# Editing a nanobody against a Nocardia helix-turn-helix protein

The target is a helix-turn-helix protein from Nocardia.

Target sequence, possibly a single domain: MTDDEPTTPATAVHHDQRRDVLTPARLVDKHGEYGQYGFTLGTLAYWRHIGYGPASFTLGRRVFYRRTDVEKWITEQEERTRRGGTAAA

Starting nanobody, numbered sequentially rather than by an antibody scheme: EVQLVESGGGLVQPGRSLTLSCAASGFTVSSYIMGWYRQAPGKQRELVAAIVGDNTVYADSVKGRFTISRDNAKNSIYLQMNSLRPEDTALYYCAAHGDGDSPEIYWGQGTQVTVSS

Structure prediction before any mutation:
């Protein structure tokens, strides 16, 4: 039978989640990946002040969020506030 | 006109309980981030507790002792303070923070809580 050329998977897209960080500006961008949530810079800043919202960290004076922390927080809010649907098992 | 009126402060002994009330007018408390702050003499004003939607947030120093709540029918928020300590002595303020980009926070006049033997 024929030579099966080994299919080398295309270099797997290495998604280094340790380096997938977001700025507040990216979270509030109406045309960005989180635009549907309607975040604002003022609300995000106040949430950080009171210790609410997605987990954040600083490098110097600059504020960042890890994408995984933002996604986790959004998922937690969905679970806490769900009404009218079938509960997930 | 926006108005926040705190009440319920007083002098109490350590270990006792006190309930603070904050009645709001000019806006609906369920539409704002409502909270309690306190300021002791010589110190910075600090967050005590806040309600964001159906979530609550507490300063570490009061967790397990204080409970914030909201009564939409009375357009009011409350702070139940149990196991009071001398370091809880402060002027307590009700605050309302609007949604959006506005930096404005509405403040009450404050109610004094003094915890002393």
């Amino acid at each position: 039978m024929t030579d099966d050329e080994p299919t080398t998977p295309a270099t797997a897209v290495h998604h280094d989640q340790r380096r997938d960080v977001l700025t507040p500006a990216r979270l509030v961008d109406k045309h960005g990946e989180y635009g549907q949530y309607g975040f604002t810079l003022g609300t995000l800043a106040y949430w950080r002040h009171i210790g609410y919202g997605p987990a954040s960290f600083t490098l110097g004076r600059r504020v960042f969020y890890r994408r995984t922390d933002v996604e986790k927080w959004i998922t937690e809010q969905e679970e806490r506030t769900r009404r009218g649907g079938t509960a997930a098992a | 006109e926006v108005q926040l009126v705190e009440s319920g402060g007083g002098l109490v002994q350590p270990g006792r309980s006190l309930t603070l009330s904050c009645a709001a007018s000019g806006f609906t408390v369920s539409s704002y981030i409502m909270g309690w702050y306190r300021q002791a003499p010589g110190k910075q004003r600090e967050l005590v507790a806040a309600i964001v939607g159906d979530n609550t947030v507490y300063a570490d120093s009061v967790k397990g002792r204080f409970t914030i709540s909201r009564d939409n029918a009375k357009n009011s928020i409350y702070l139940q303070m149990n196991s009071l300590r001398p370091e809880d002595t402060a002027l307590y303020y009700c605050a309302a923070h609007g949604d959006g980009d506005s930096p404005e926070i509405y403040w009450g006049q404050g109610t004094q809580v003094t915890v002393s033997s």

None of these binders has been made or tested, and all structures and outcomes are computed.

## Step 1: Gly100Tyr

In the binder's CDR3 loop, the backbone of Gly100 hydrogen-bonds to the target's Thr40 and Thr43. What happens with tyrosine here?

Prediction: The edit is computed to be highly unfavorable, and no reliable pose emerges. A backbone this close to the target may leave little room for a ring. The starting nanobody remains the current lead.

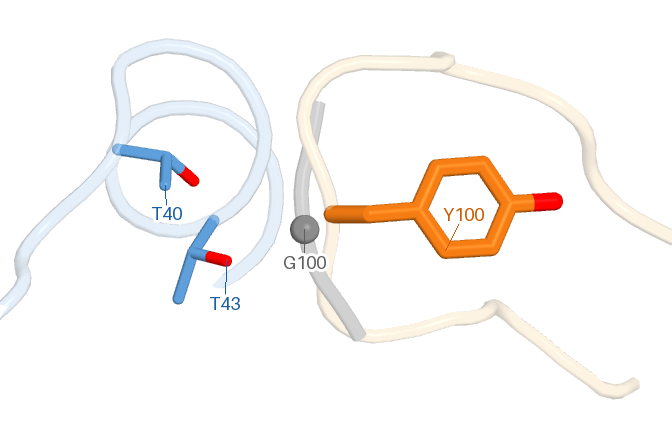
Gly100Tyr, with the old residue in gray, the new side chain in orange and target Thr40 and Thr43 in blue. Throughout, dashed lines are the polar contacts of just the one model drawn; only those that persist from model to model count as bonds in the text.

## Step 2: Asn55Asp and Gly100Leu

Asn55, in the binder's CDR2, hydrogen-bonds to target Tyr52, Gln77 and Arg80. How does aspartate fare there, while leucine replaces the threonine-binding Gly100?

Prediction: Predicted affinity falls, and both edits are dropped. The pose is uncertain, but losing either asparagine's hydrogen-bond donor or glycine's compactness could matter.

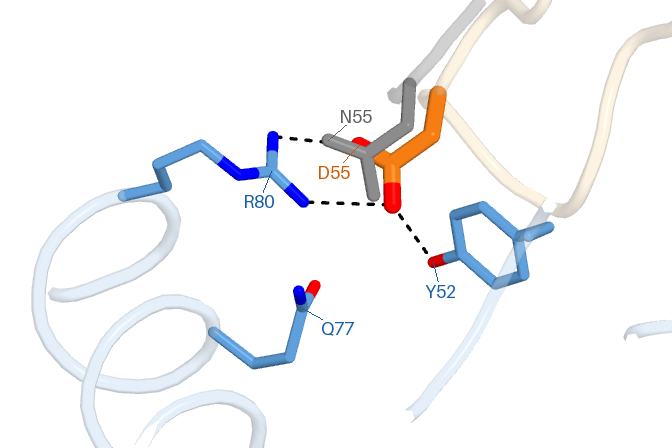
Asn55Asp with target Tyr52, Gln77 and Arg80.

## Step 3: Val52Ile

The binder's Val52, in CDR2, rests against the target's Tyr52. What does one more carbon do?

Prediction: Isoleucine is predicted to be harmful, so valine stays. The larger side chain reaches target Ile50 as well as Tyr52, and binder Asn55 now leans on target Arg80. These added contacts do not explain the loss.

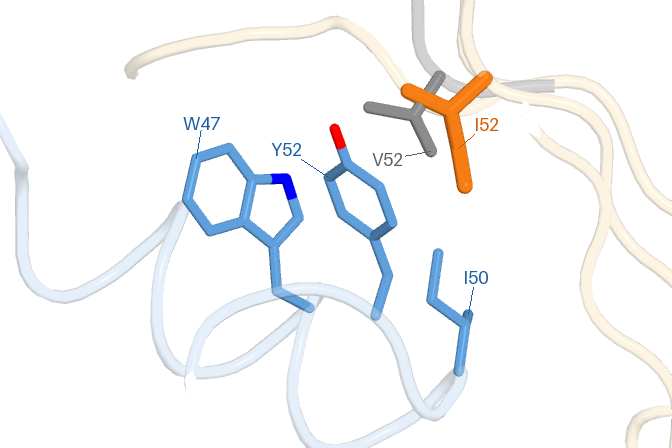
Val52Ile with target Trp47, Ile50 and Tyr52.

## Step 4: His97Tyr

His97 in CDR3 lies against Tyr46 on a target helix. How does a different aromatic ring compare?

Prediction: Tyrosine is predicted to be advantageous, and this design becomes the current lead. Tyr97 keeps the Tyr46 contact, meets target Gly42 and Thr43, and hydrogen-bonds to their backbone. Its hydroxyl probably reaches polar atoms that are harder for the shorter histidine to engage. Binder Tyr37 and Ile105 also gain packing against target His49 and Tyr46, respectively.

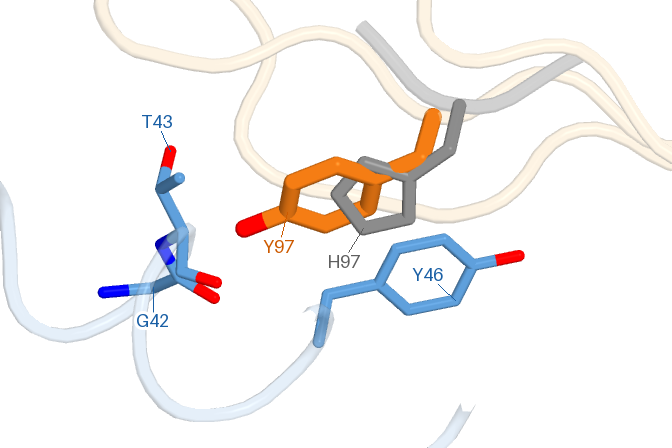
His97Tyr with target Gly42, Thr43 and Tyr46.

## Step 5: Ala50Leu and Val52Phe

In CDR2, Ala50 only grazes target Ile50, while Val52 sits against target Tyr52. What if both grow?

Prediction: Predicted affinity falls sharply, and the pair is discarded. No dependable pose is found. Crowding is plausible and would fit the Val52Ile result, though either edit could be responsible.

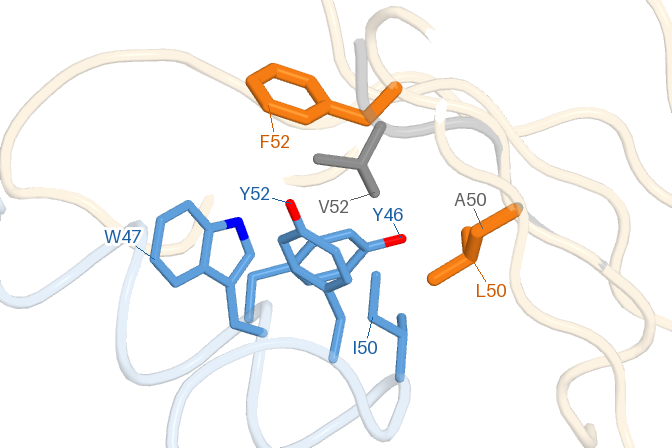
Val52Phe and Ala50Leu laid onto the earlier pose, with target Tyr46, Trp47, Ile50 and Tyr52.

## Step 6: Asp54Glu and Tyr97Asp

Asp54 in CDR2, initially salt-bridged to target Arg83, now just brushes it. Binder Tyr97 engages target Gly42, Thr43 and Tyr46. What comes of lengthening the acid and replacing the ring with aspartate?

Prediction: The combination is predicted to be severely damaging and is not kept. There is no trustworthy pose, but a short, charged aspartate seems a poor substitute for tyrosine's reach and flat surface.

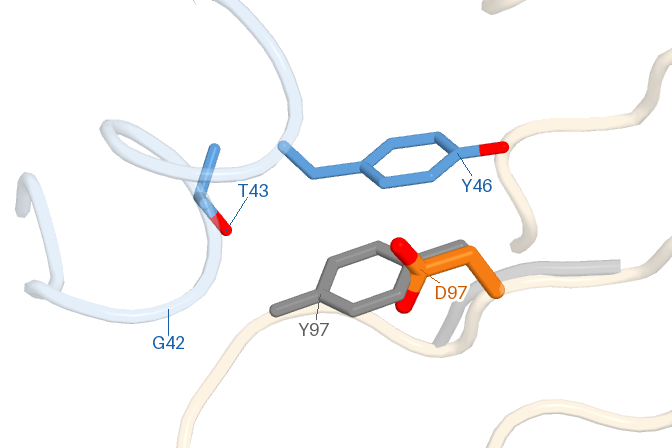
Tyr97Asp laid onto the earlier pose, with target Gly42, Thr43 and Tyr46.

## Step 7: Asp54Val and Ile105Leu

Binder Asp54 has only its faint contact with target Arg83, and Ile105 in CDR3 rests on target Tyr46. How do valine and leucine compare?

Prediction: Predicted affinity rises, and both edits enter the current lead. Val54 skims target Arg80 and Thr81, Leu105 stays on Tyr46, and binder Tyr37 loses its packing with target His49. Shedding an underused charge may help, as may leucine's different branching, but the effects cannot be separated.

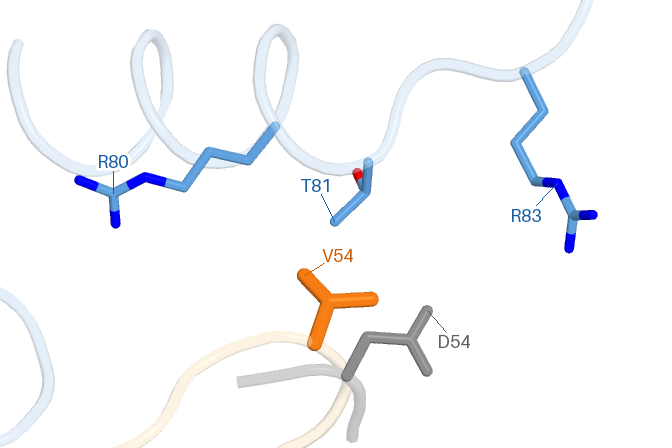
Asp54Val with target Arg80, Thr81 and Arg83.

## Step 8: Gly98Lys, Asp99Glu and Ser102Asp

Within CDR3, Asp99 hydrogen-bonds to target Thr43, while Gly98 and Ser102 make no lasting target contact. What follows when all three change?

Prediction: The trio is computed to be favorable and joins the current lead. Glu99 keeps the hydrogen bond and also lies against Thr43, perhaps thanks to its extra methylene. Lys98 and Asp102 find no stable partner on the target, so any contribution is probably indirect. Binder Tyr97 gives up its Thr43 contacts, while Tyr37 regains its packing with target His49.

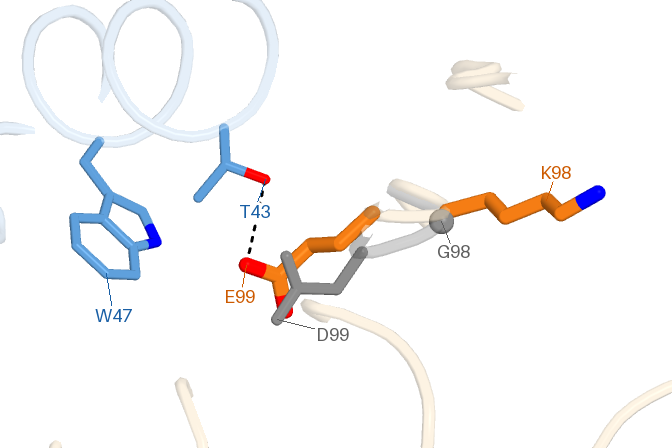
Asp99Glu and Gly98Lys with target Thr43 and Trp47.

## Step 9: Ile33Ser, Val57Met and Glu99His

Ile33 in CDR1 touches target Tyr46, Val57 in CDR2 touches target Tyr52, and Glu99 bonds to target Thr43. What do serine, methionine and histidine bring?

Prediction: The set is predicted to be very harmful and is left behind. Ser33 and His99 keep those contacts, His99 adds target Trp47, and Met57 spans target Ile50, Gly51 and Tyr52. However, target Tyr46 loses its hydrogen bond with binder Tyr37 and its packing with Leu105, which may outweigh the gains.

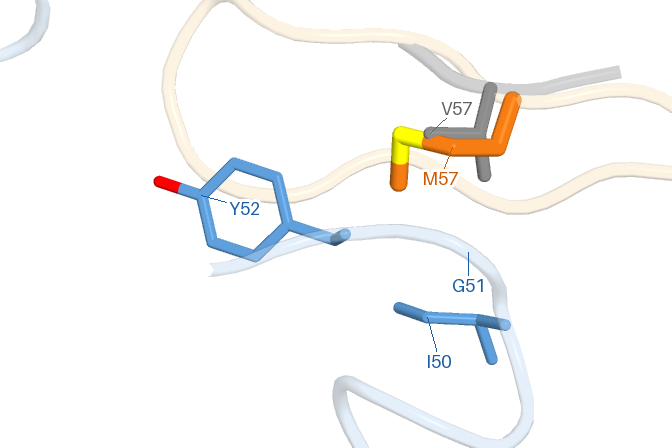
Val57Met with target Ile50, Gly51 and Tyr52.

## Step 10: Val54Gly, Tyr97His and Glu99Leu

In the current lead, Val54 rests on target Arg80, Tyr97 contacts target Gly42 and Tyr46, and Glu99 holds target Thr43. What if the first two shrink and the third turns nonpolar?

Prediction: Predicted affinity falls steeply, leaving the current lead in place. No convincing pose results, possibly because several anchors weaken together.

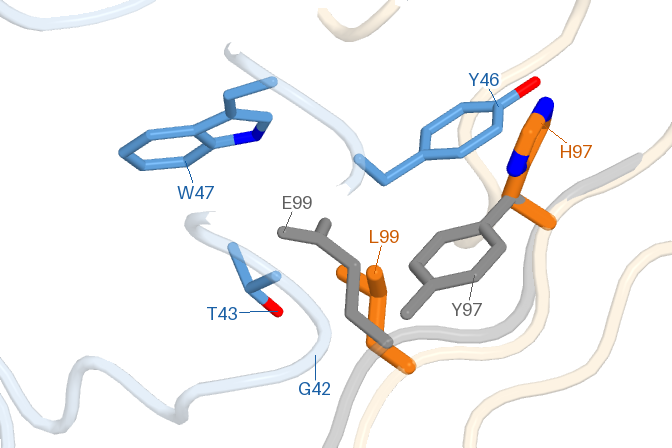
Tyr97His and Glu99Leu laid onto the earlier pose, with target Gly42, Thr43, Tyr46 and Trp47.

## Step 11: Glu99Thr

Binder Glu99 both hydrogen-bonds to and lies against target Thr43. Can threonine do that job?

Prediction: The edit is computed to be unfavorable, so glutamate stays. Thr99 hardly reaches Thr43, suggesting that a polar side chain here also needs length or negative charge.

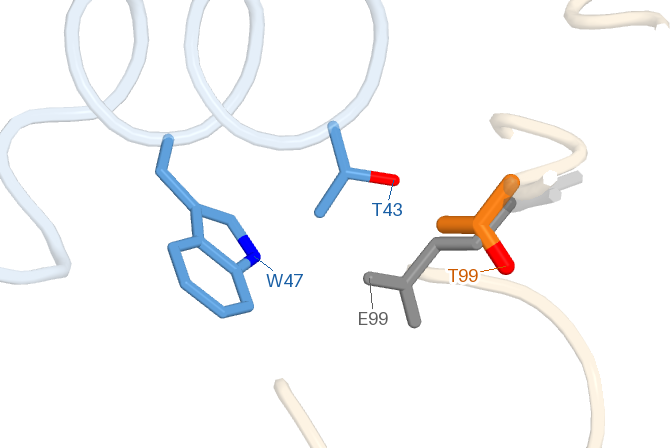
Glu99Thr with target Thr43 and Trp47.

## Step 12: Tyr97His, Glu99Ile and Leu105Ile

Binder Tyr97 and Leu105 share target Tyr46, while Tyr97 and Glu99 bond to target Gly42 and Thr43, respectively. How do two reversions combine with isoleucine at 99?

Prediction: Together they are predicted to be highly damaging, and none is kept. The pose is unreliable, though lost hydrogen bonds to the helix are a reasonable guess.

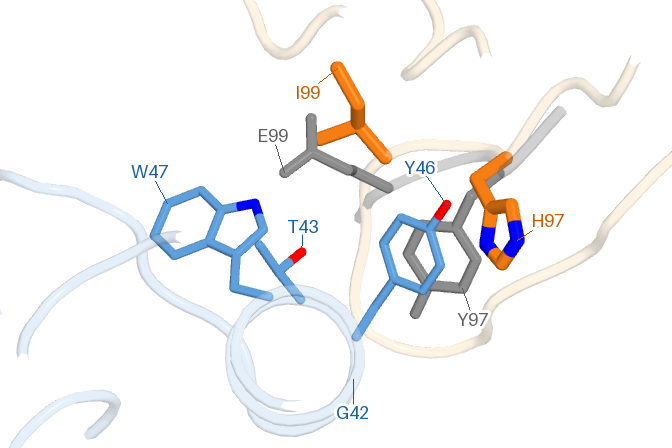
Tyr97His and Glu99Ile with target Gly42, Thr43, Tyr46 and Trp47.

## Step 13: Ile33Val and Glu99Leu

Binder Ile33 leans on target Tyr46, and Glu99 bonds to target Thr43. What happens with valine and leucine in their places?

Prediction: Predicted affinity falls a long way, and the pair is dropped. Val33 and Leu99 touch the same partners, but leucine's side chain cannot hydrogen-bond. That loss is a likely cause, and the smaller valine may add to it.

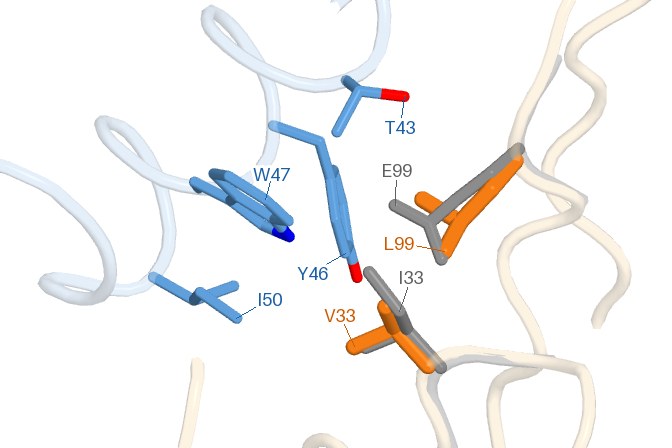
Ile33Val and Glu99Leu with target Thr43, Tyr46, Trp47 and Ile50.

## Step 14: Tyr97His

Binder Tyr97 sits against target Tyr46 and bonds to the backbone of Gly42. With the surrounding loop now changed, how does histidine alone fare?

Prediction: The reversion is predicted to be harmful, and tyrosine remains. His97 still meets Tyr46 but lacks the Gly42 bond, supporting the idea that tyrosine's hydroxyl matters.

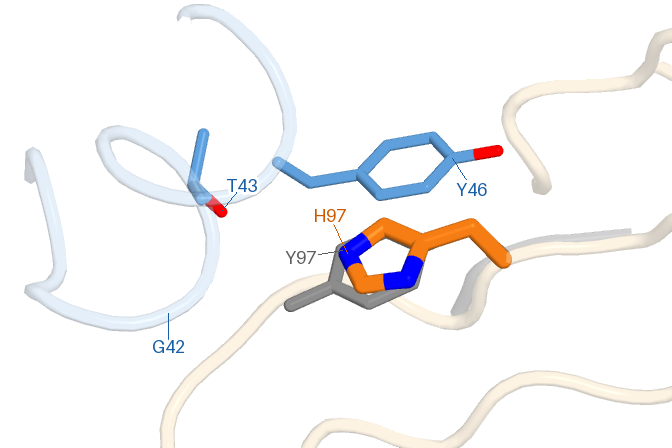
Tyr97His with target Gly42, Thr43 and Tyr46.

## Step 15: Ile33Asp, Tyr97His and Glu99Ile

Binder Ile33 and Tyr97 both touch target Tyr46, with Tyr97 and Glu99 bonding to the same helix. What if aspartate, histidine and isoleucine take over?

Prediction: The variant is computed to be strongly unfavorable and is set aside. New hydrogen bonds link Asp33 to target Trp47, His97 to target Thr43, and the binder's Gly100 backbone to target Thr40 and Thr43. Yet Ile99 scarcely meets Thr43, and binder Tyr37 loses its bond to Tyr46. Those losses, plus the cost of stripping water from aspartate, may dominate.

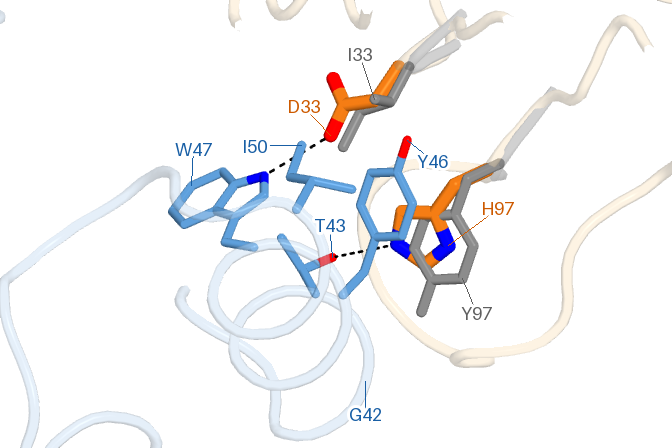
Tyr97His and Ile33Asp with target Gly42, Thr43, Tyr46, Trp47 and Ile50.

## Step 16: Val52Ile and Tyr97His

Binder Val52 contacts target Tyr52, and Tyr97 contacts target Gly42 and Tyr46. How do these two edits behave as a pair?

Prediction: Predicted affinity falls heavily, so the current lead stands. Ile52 again adds target Ile50, and His97 again lacks the Gly42 bond. Their separate penalties appear to accumulate.

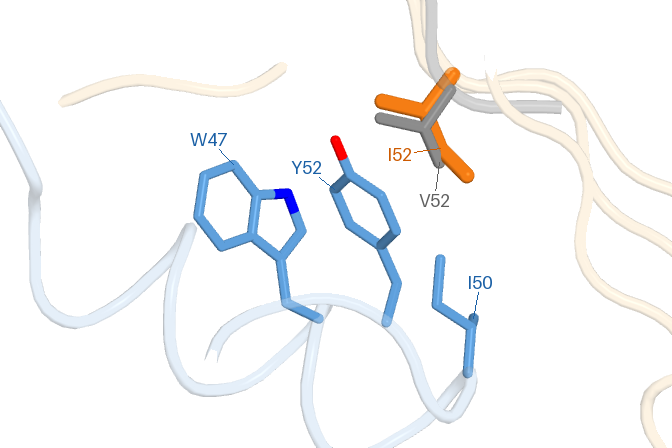
Val52Ile with target Trp47, Ile50 and Tyr52.

## Step 17: Tyr97Arg and Glu99Gly

Binder Tyr97 and Glu99 hold the target helix at Gly42, Thr43 and Tyr46. Can arginine and glycine stand in?

Prediction: The pair is predicted to be very damaging and is not adopted. Arg97 lies on Tyr46 without bonding to Gly42, and Gly99 only grazes Thr43. Binder Gly100 gains a backbone bond to Thr43, apparently too little compensation.

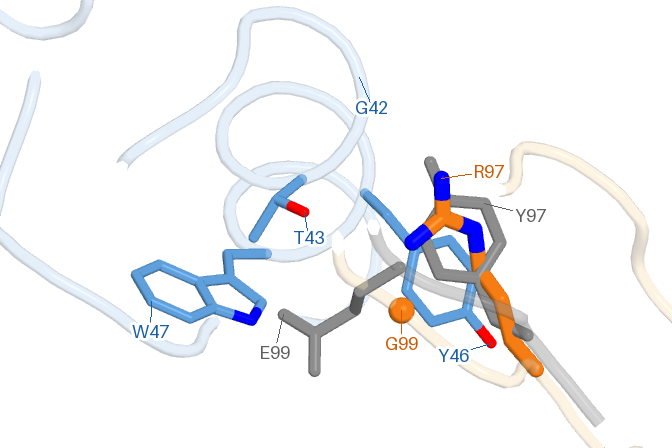
Tyr97Arg and Glu99Gly with target Gly42, Thr43, Tyr46 and Trp47.

## Step 18: Ala50His, Tyr97Phe and Glu99Arg

Binder Ala50 brushes target Ile50, while Tyr97 and Glu99 bond to target Gly42 and Thr43. What comes of enlarging the first, removing the second's hydroxyl and reversing the third's charge?

Prediction: The edits are computed to be severely unfavorable and are discarded. With no credible pose, crowding, the missing hydroxyl and the reversed charge all remain possible causes.

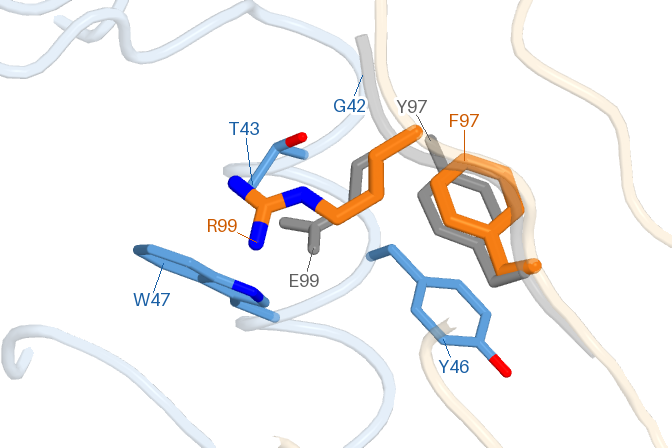
Tyr97Phe and Glu99Arg laid onto the earlier pose, with target Gly42, Thr43, Tyr46 and Trp47.

## The resulting design

The best design comes from step 8 and carries Asp54Val, His97Tyr, Gly98Lys, Asp99Glu, Ser102Asp and Ile105Leu. Its predicted affinity is far above that of the starting nanobody, and its interface is modelled with confidence.

Final sequence: EVQLVESGGGLVQPGRSLTLSCAASGFTVSSYIMGWYRQAPGKQRELVAAIVGVNTVYADSVKGRFTISRDNAKNSIYLQMNSLRPEDTALYYCAAYKEGDDPELYWGQGTQVTVSS

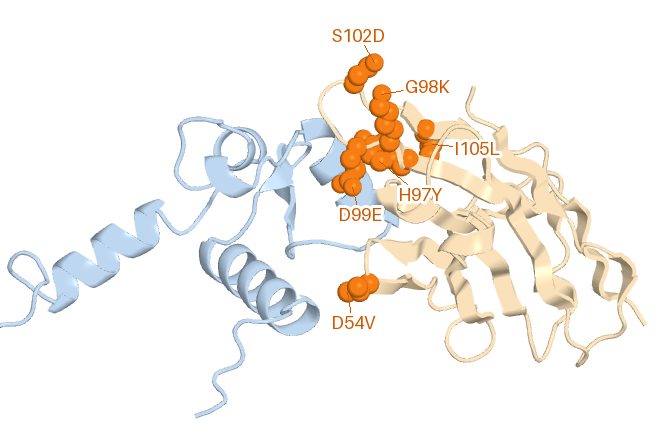
The final complex, with the target pale blue, the binder pale orange and side chains that differ from the start as orange spheres.

## What this target wants from a binder

The predictions favor a binder that surrounds target Tyr46 with nonpolar and aromatic side chains, here Ile33, Tyr97 and Leu105, while framework Tyr37 hydrogen-bonds to target Tyr46 and His49. Along the same helix, they favor polar groups with reach: tyrosine at binder position 97 for the target's Gly42 backbone, and glutamate at 99 for its Thr43. Single edits support both choices.

At the second patch, binder Leu47 meets target Ile50, Val52 and Val57 rest on target Tyr52, and Val54 lies against target Arg80. Binder Asn55 ties this area together with hydrogen bonds to target Tyr52, Gln77 and Arg80. Compact nonpolar residues around a neutral amide appear to suit it, although only position 52 is varied alone.

The predictions disfavor extra bulk at binder positions 52 and 100. Grouped edits also argue, less directly, against large residues at 50, polar ones at 33 and nonpolar ones at 99. Added contacts are no guarantee of higher predicted affinity, especially when existing hydrogen bonds to the target helix are lost in exchange.